The target is glutaredoxin-1 from Rhabditida.

Target sequence: MANTAVMKLSTPVLQAGATQRQQSEAKYSMFNIKMSNVKNYVDALIASKKVVVFSKSYCPYCTKARKALASFPLKEDALEWIEINERSDCSQIQDYLLSVTGSRSVPRVFIGGEFFGGGDQTAAAKQSGLLEKKLRAVAAI

Starting minibinder sequence: PSELAEILELAEDPDVLEMARMMLENGDSPEDVLEWLREYRRRRRRARALGLPPPSMAEIAEEFFERRARRRARRAAAAQ

All structures and outcomes here are computed by a prediction model rather than measured, so real binding may differ.

The first variant makes Met22→Phe/Ala58→Gln/Phe65→Ile in the binder, and predicted affinity is lower than for the starting design. Originally, Met22 in helix 2 lies against the target's Tyr58 and Cys59. From helix 4, Ala58 meets target Ser57 and Tyr58, and Phe65 covers target Pro60. The mutated binder cannot be placed reliably, so there are no new contacts to read, and no single mutation can be blamed.

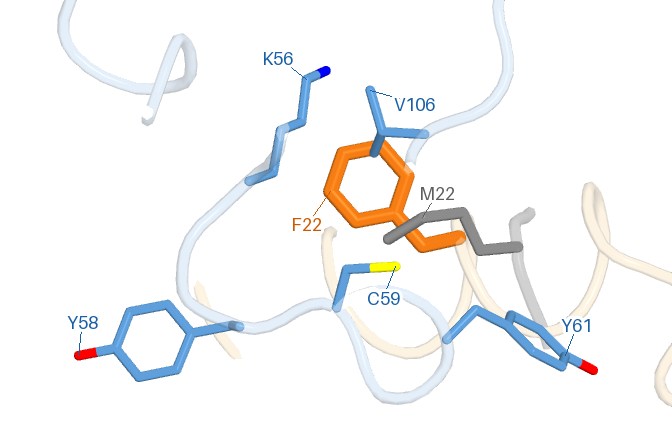
Met22→Phe beside target Tyr58, Cys59 and Tyr61, with the old side chain in gray, the new one in orange and target residues in blue. In every panel, a dashed line is a polar contact in that particular model; the text counts only contacts that most of the models share.

Met22→Phe/Met23→Asn/Ala58→Trp/Ala61→Leu, again made from the starting design, gives a predicted loss. Before the change, binder Met23 only grazes target Tyr61, and Ala61 only grazes target Tyr58. No dependable binding mode emerges afterward. Binder positions 22, 58 and 61 all grow around the same Tyr58 ring, so crowding is a plausible cause.

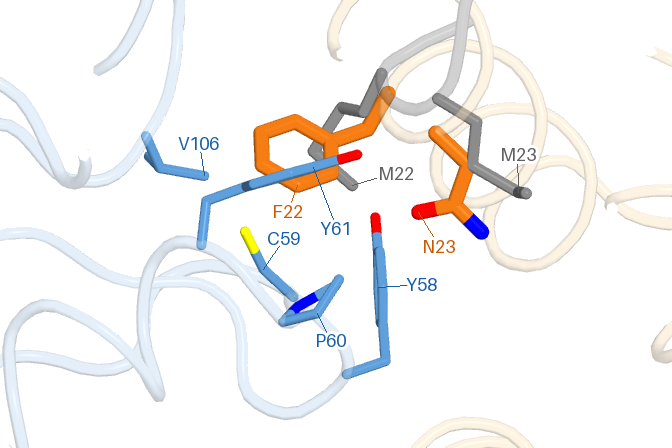
Met22→Phe/Met23→Asn, laid onto the earlier design's pose, near target Tyr58, Cys59, Pro60 and Tyr61.

Glu18→Asp alone is predicted to be advantageous, and this becomes the best design so far. The glutamate in helix 2 forms a salt bridge with target Lys56 and leans on target Tyr58. Aspartate keeps both interactions and adds a hydrogen bond to that tyrosine. Being shorter by a methylene, it probably holds its carboxylate where it can serve both partners, with less flexibility to give up on binding.

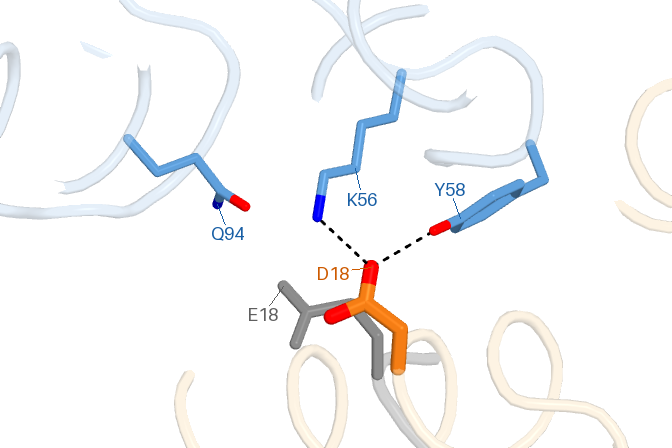
Glu18→Asp with target Lys56, Tyr58 and Gln94.

On that background, Asp18→Ala/Glu25→Thr/Phe65→Glu/Glu66→Lys is expected to reduce affinity sharply. The new complex is too uncertain to inspect, but the old contacts suggest several causes. Alanine cannot make Asp18's polar bonds, glutamate puts a charge where Phe65 covered target Pro60, and lysine reverses the charge of Glu66, which paired with target Lys67. Binder Glu25 had little to lose, having only brushed target Ser105.

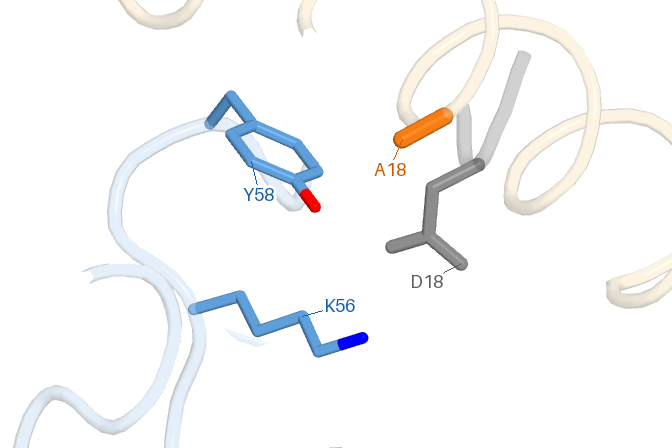
Asp18→Ala, superimposed on the earlier design's pose, with target Lys56 and Tyr58.

Met22→Thr is predicted to be tolerated, with essentially no change in affinity, and is not carried forward. The smaller side chain rests against target Tyr61 in place of Tyr58 and Cys59, while binder Ala58 loses touch with target Ser57. The new contact may roughly make up for the old ones.

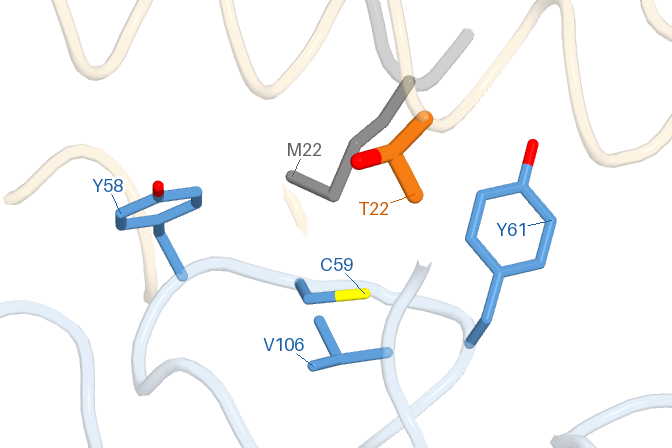
Met22→Thr among target Tyr58, Cys59, Tyr61 and Val106.

Asn26→Trp brings a large predicted loss. The asparagine in helix 2 sits against target Tyr61, and with tryptophan there the binder has no convincing position on the target. Because this is a lone mutation, the effect belongs to position 26. An aromatic neighbor does not guarantee good stacking, and the indole may simply be too bulky for the space.

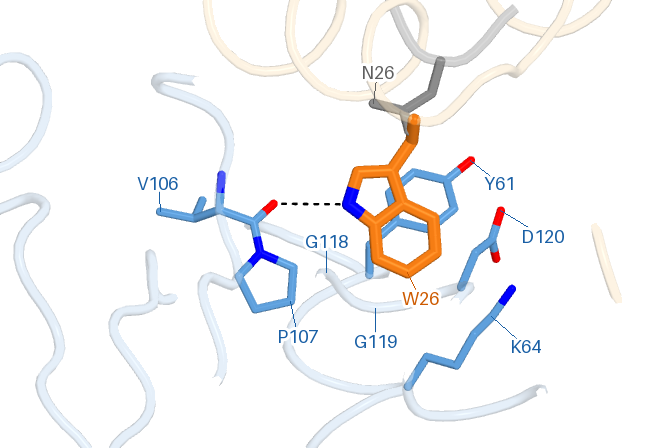
Asn26→Trp with target Tyr61, Lys64, Val106 and Asp120.

With Asp15→Glu/Asp28→Glu, predicted affinity is higher, and both mutations are kept. Binder residue 15, in helix 2, stays against target Tyr58, although its charge now lies close to the like charge of target Glu86. In the loop after that helix, Asp28 scarcely reached target Tyr61, whereas the longer Glu28 hydrogen-bonds to it. Helix 4 also adjusts: Ala58 trades target Ser57 for Pro60, Ala61 meets the same proline, and Phe65 reaches target Tyr61. The new hydrogen bond is an attractive explanation, but the two mutations are not separated here.

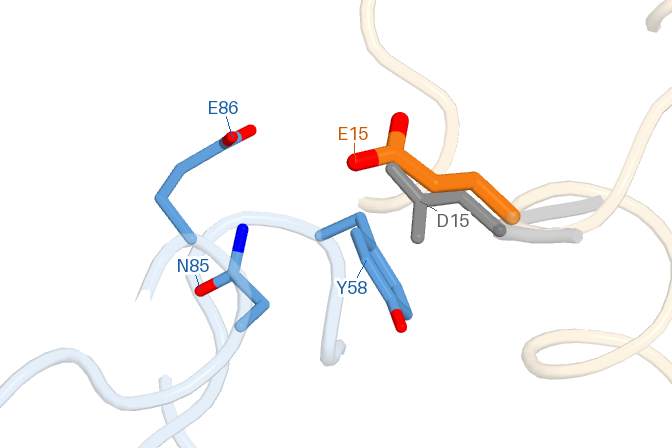
Asp15→Glu near target Tyr58, Asn85 and Glu86.

Asp18→Glu/Met19→Ile/Asn26→Thr is predicted to be severely damaging relative to the best design so far. It undoes the favorable shortening beside target Lys56. It also puts β-branched residues where Met19 lay across target Tyr58 and Pro60 and where Asn26 met target Tyr61. The reversion probably contributes, but without a trustworthy model of the complex its share is unknown.

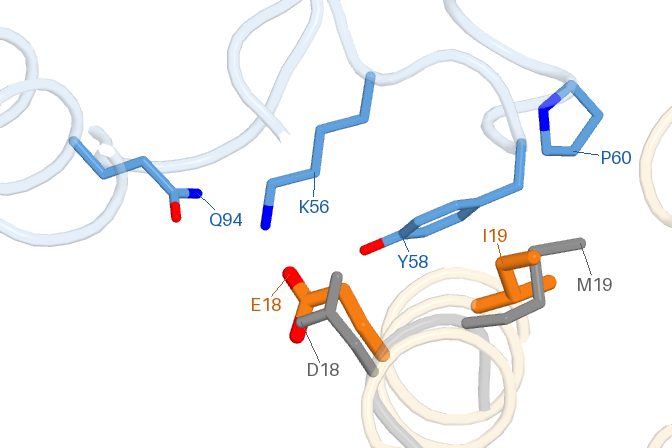
Asp18→Glu/Met19→Ile, overlaid on the earlier design's pose, with target Lys56, Tyr58 and Pro60.

For Asn26→Met/Phe65→Tyr, predicted affinity is much lower. Both original side chains touch target Tyr61, and Phe65 also covers target Pro60. A longer chain at one position and an added hydroxyl at the other could disturb the fit around these rings, though the variant's placement is too doubtful to confirm it.

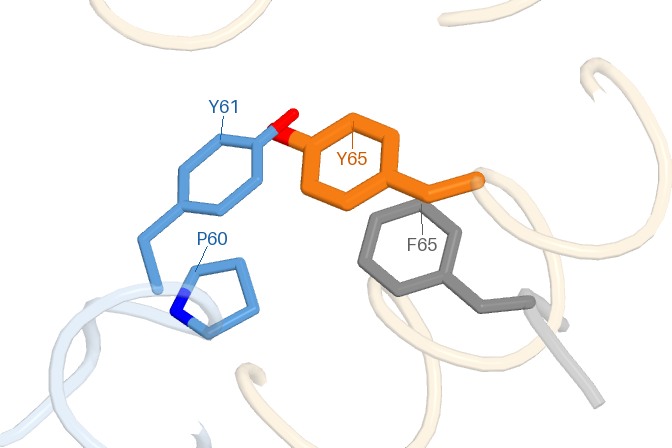
Phe65→Tyr beside target Pro60 and Tyr61.

Glu15→Asp/Phe65→Tyr also produces a large predicted loss. This time the contacts can be read: Asp15 still touches target Tyr58, while Tyr65 retains the contacts with target Pro60 and Tyr61 and hydrogen-bonds to the latter. However, Tyr61 loses both its hydrogen bond to binder Glu28 and its contact with binder Met22. The hydroxyl may displace a more useful partner, although the reversion at position 15 could also matter.

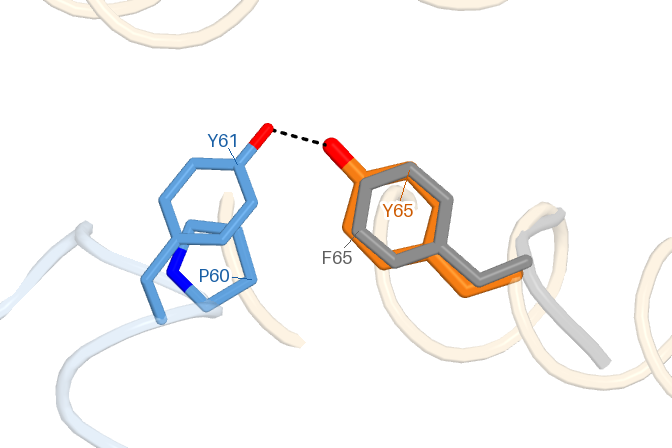
Phe65→Tyr with the rings of target Pro60 and Tyr61.

Ala61→Asn is expected to enhance affinity and joins the best design so far. The alanine in helix 4 simply rested on target Pro60, whereas asparagine hydrogen-bonds to the backbone of target Tyr58. Binder Met22 also gains target Val106. Some packing is given up, between Asp18 and target Tyr58, Ala58 and target Pro60, and Phe65 and target Tyr61. A directional bond to the relatively fixed main chain, together with the new Met22 contact, appears to outweigh those losses.

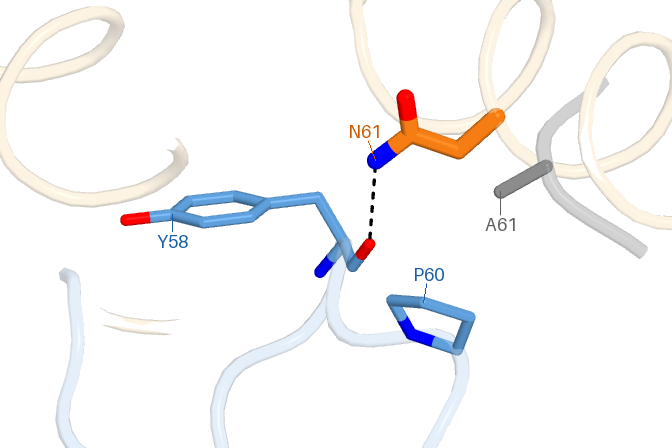
Ala61→Asn next to target Tyr58 and Pro60.

Glu3→Gln/Met19→Leu/Asn26→Val/Ala58→Lys yields a predicted gain, and all four mutations are carried forward. Leu19 keeps methionine's contact with target Pro60 but not with Tyr58, and Val26 takes over asparagine's place against target Tyr61. Lys58 only skims target Ser57 and Tyr58, where alanine sat against the tyrosine, and residue 3 in helix 1 makes no lasting contact in either form.

Elsewhere, binder Met23 settles onto target Tyr61, and Glu25 forms hydrogen bonds to target Ser103 and Ser105. Binder Met22 leaves target Tyr58, and Glu28 loses its packing against target Tyr61. Helix 2 seems to have found a better seat, though no one mutation can be credited.

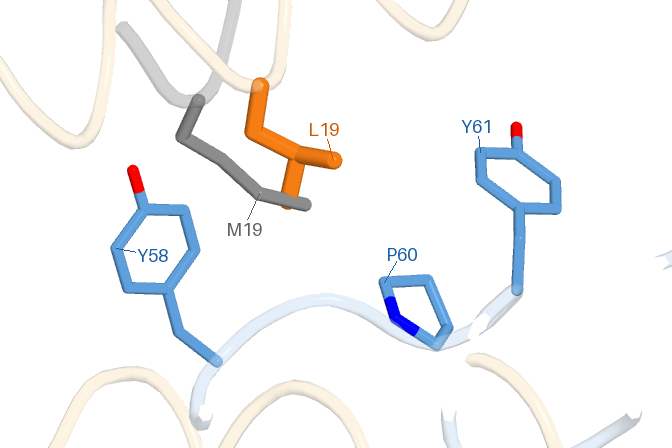
Met19→Leu with target Tyr58, Pro60 and Tyr61.

Predicted affinity is higher again with Arg21→Glu/Glu25→Asp/Ser56→Pro, which becomes the best design so far. Asp25 bonds to target Ser103 and Ser105 just as glutamate did, and neither residue 21 in helix 2 nor loop residue 56 engages the target steadily, before or after. The contacts therefore do not explain the gain. A shorter acid, a stiffer loop or the altered charge might each help.

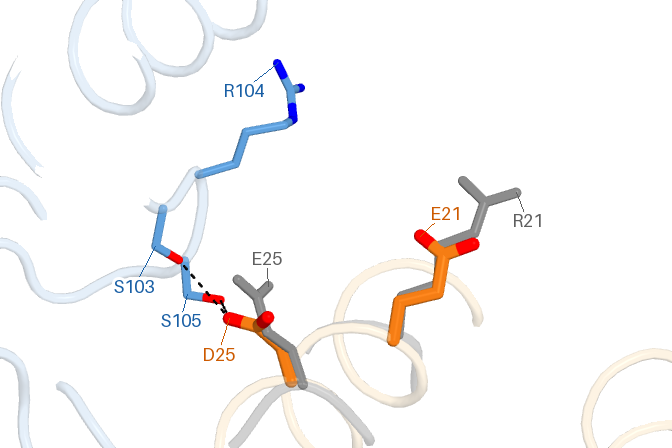
Arg21→Glu/Glu25→Asp with target Ser103, Arg104 and Ser105.

Asp18→Pro/Leu19→Ser/Lys58→Thr/Phe65→Ile is expected to reduce affinity greatly. No reliable docking remains to examine. Proline removes the carboxylate that held target Lys56 and Tyr58 and probably distorts helix 2, while serine and isoleucine replace the side chains that covered target Pro60. Binder Lys58 was only marginally in contact, so its replacement may matter less.

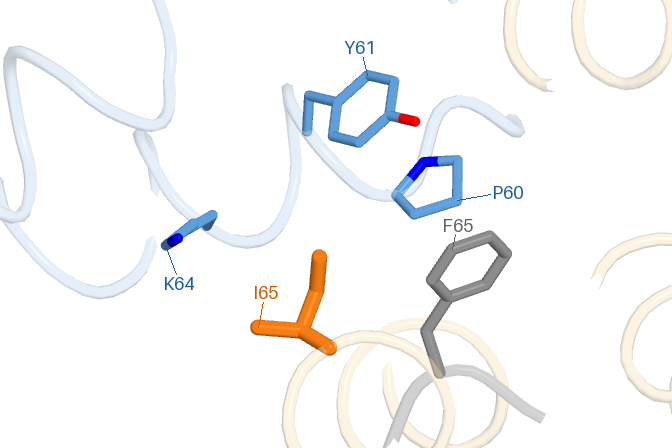
Phe65→Ile near target Pro60, Tyr61 and Lys64.

Met23→Arg on its own is predicted to be strongly damaging. Arginine still lies against target Tyr61, as methionine did, while binder Met22 loses that tyrosine and Leu19 picks up target Tyr58. These modest shifts hardly account for so large an effect. A reasonable inference is that a charged group is costly to accommodate where the nonpolar methionine fitted.

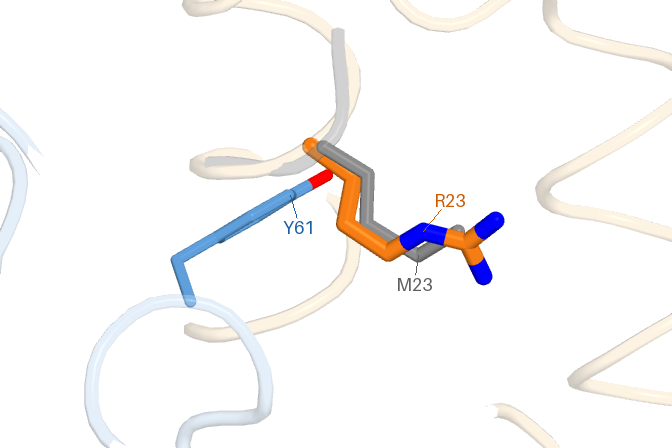
Met23→Arg beside target Tyr61.

Asp25→Glu/Arg42→Glu/Ala69→Glu leaves predicted affinity about the same, and the mutations are not kept. Glu25 holds target Ser103 but loses the bond to Ser105, and binder Met22 again parts from target Tyr61. In helix 4, Glu69 forms a salt bridge with target Lys64 where alanine had no stable contact, while residue 42 in helix 3 remains uninvolved. The gains and losses may cancel.

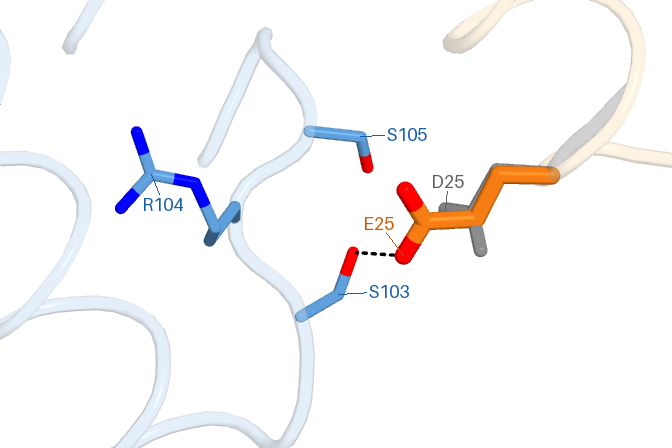
Asp25→Glu with target Ser103, Arg104 and Ser105.

The best design overall is the one reached with Arg21→Glu/Glu25→Asp/Ser56→Pro. It also carries Glu3→Gln/Asp15→Glu/Glu18→Asp/Met19→Leu/Asn26→Val/Asp28→Glu/Ala58→Lys/Ala61→Asn. Its predicted affinity is far higher than the starting design's, and its interface is modelled with confidence.

Final sequence: PSQLAEILELAEDPEVLDLAEMMLDVGESPEDVLEWLREYRRRRRRARALGLPPPPMKEINEEFFERRARRRARRAAAAQ

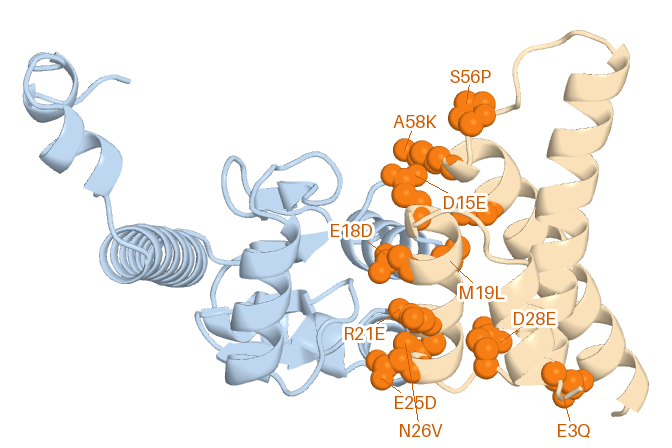
The whole final complex, with the target in pale blue, the binder in pale orange and side chains that differ from the start as orange spheres.

The predictions favor a binder that surrounds the target's stretch from Tyr58 to Tyr61 with nonpolar side chains from helices 2 and 4. Binder Leu19 and Phe65 cover target Pro60, Met23 and Val26 meet target Tyr61, and Met57, along with Glu15, lies against target Tyr58. Binder Met22 spans target Cys59, Tyr61, Ser105 and Val106, although threonine is tolerated there in an earlier background.

Around this patch, they favor polar groups of suitable reach: a short Asp18 for target Lys56 and Tyr58, Asp25 for target Ser103 and Ser105, a longer Glu28 for target Tyr61, and Asn61 for the backbone of target Tyr58. The evidence is cleanest for Asp18 and Asn61, each introduced alone.

The clearest things to avoid lie beside target Tyr61, namely arginine at binder position 23 and the bulk of tryptophan at 26. Phe65 also looks worth keeping, since every variant replacing it shows a predicted loss, although it is never mutated alone.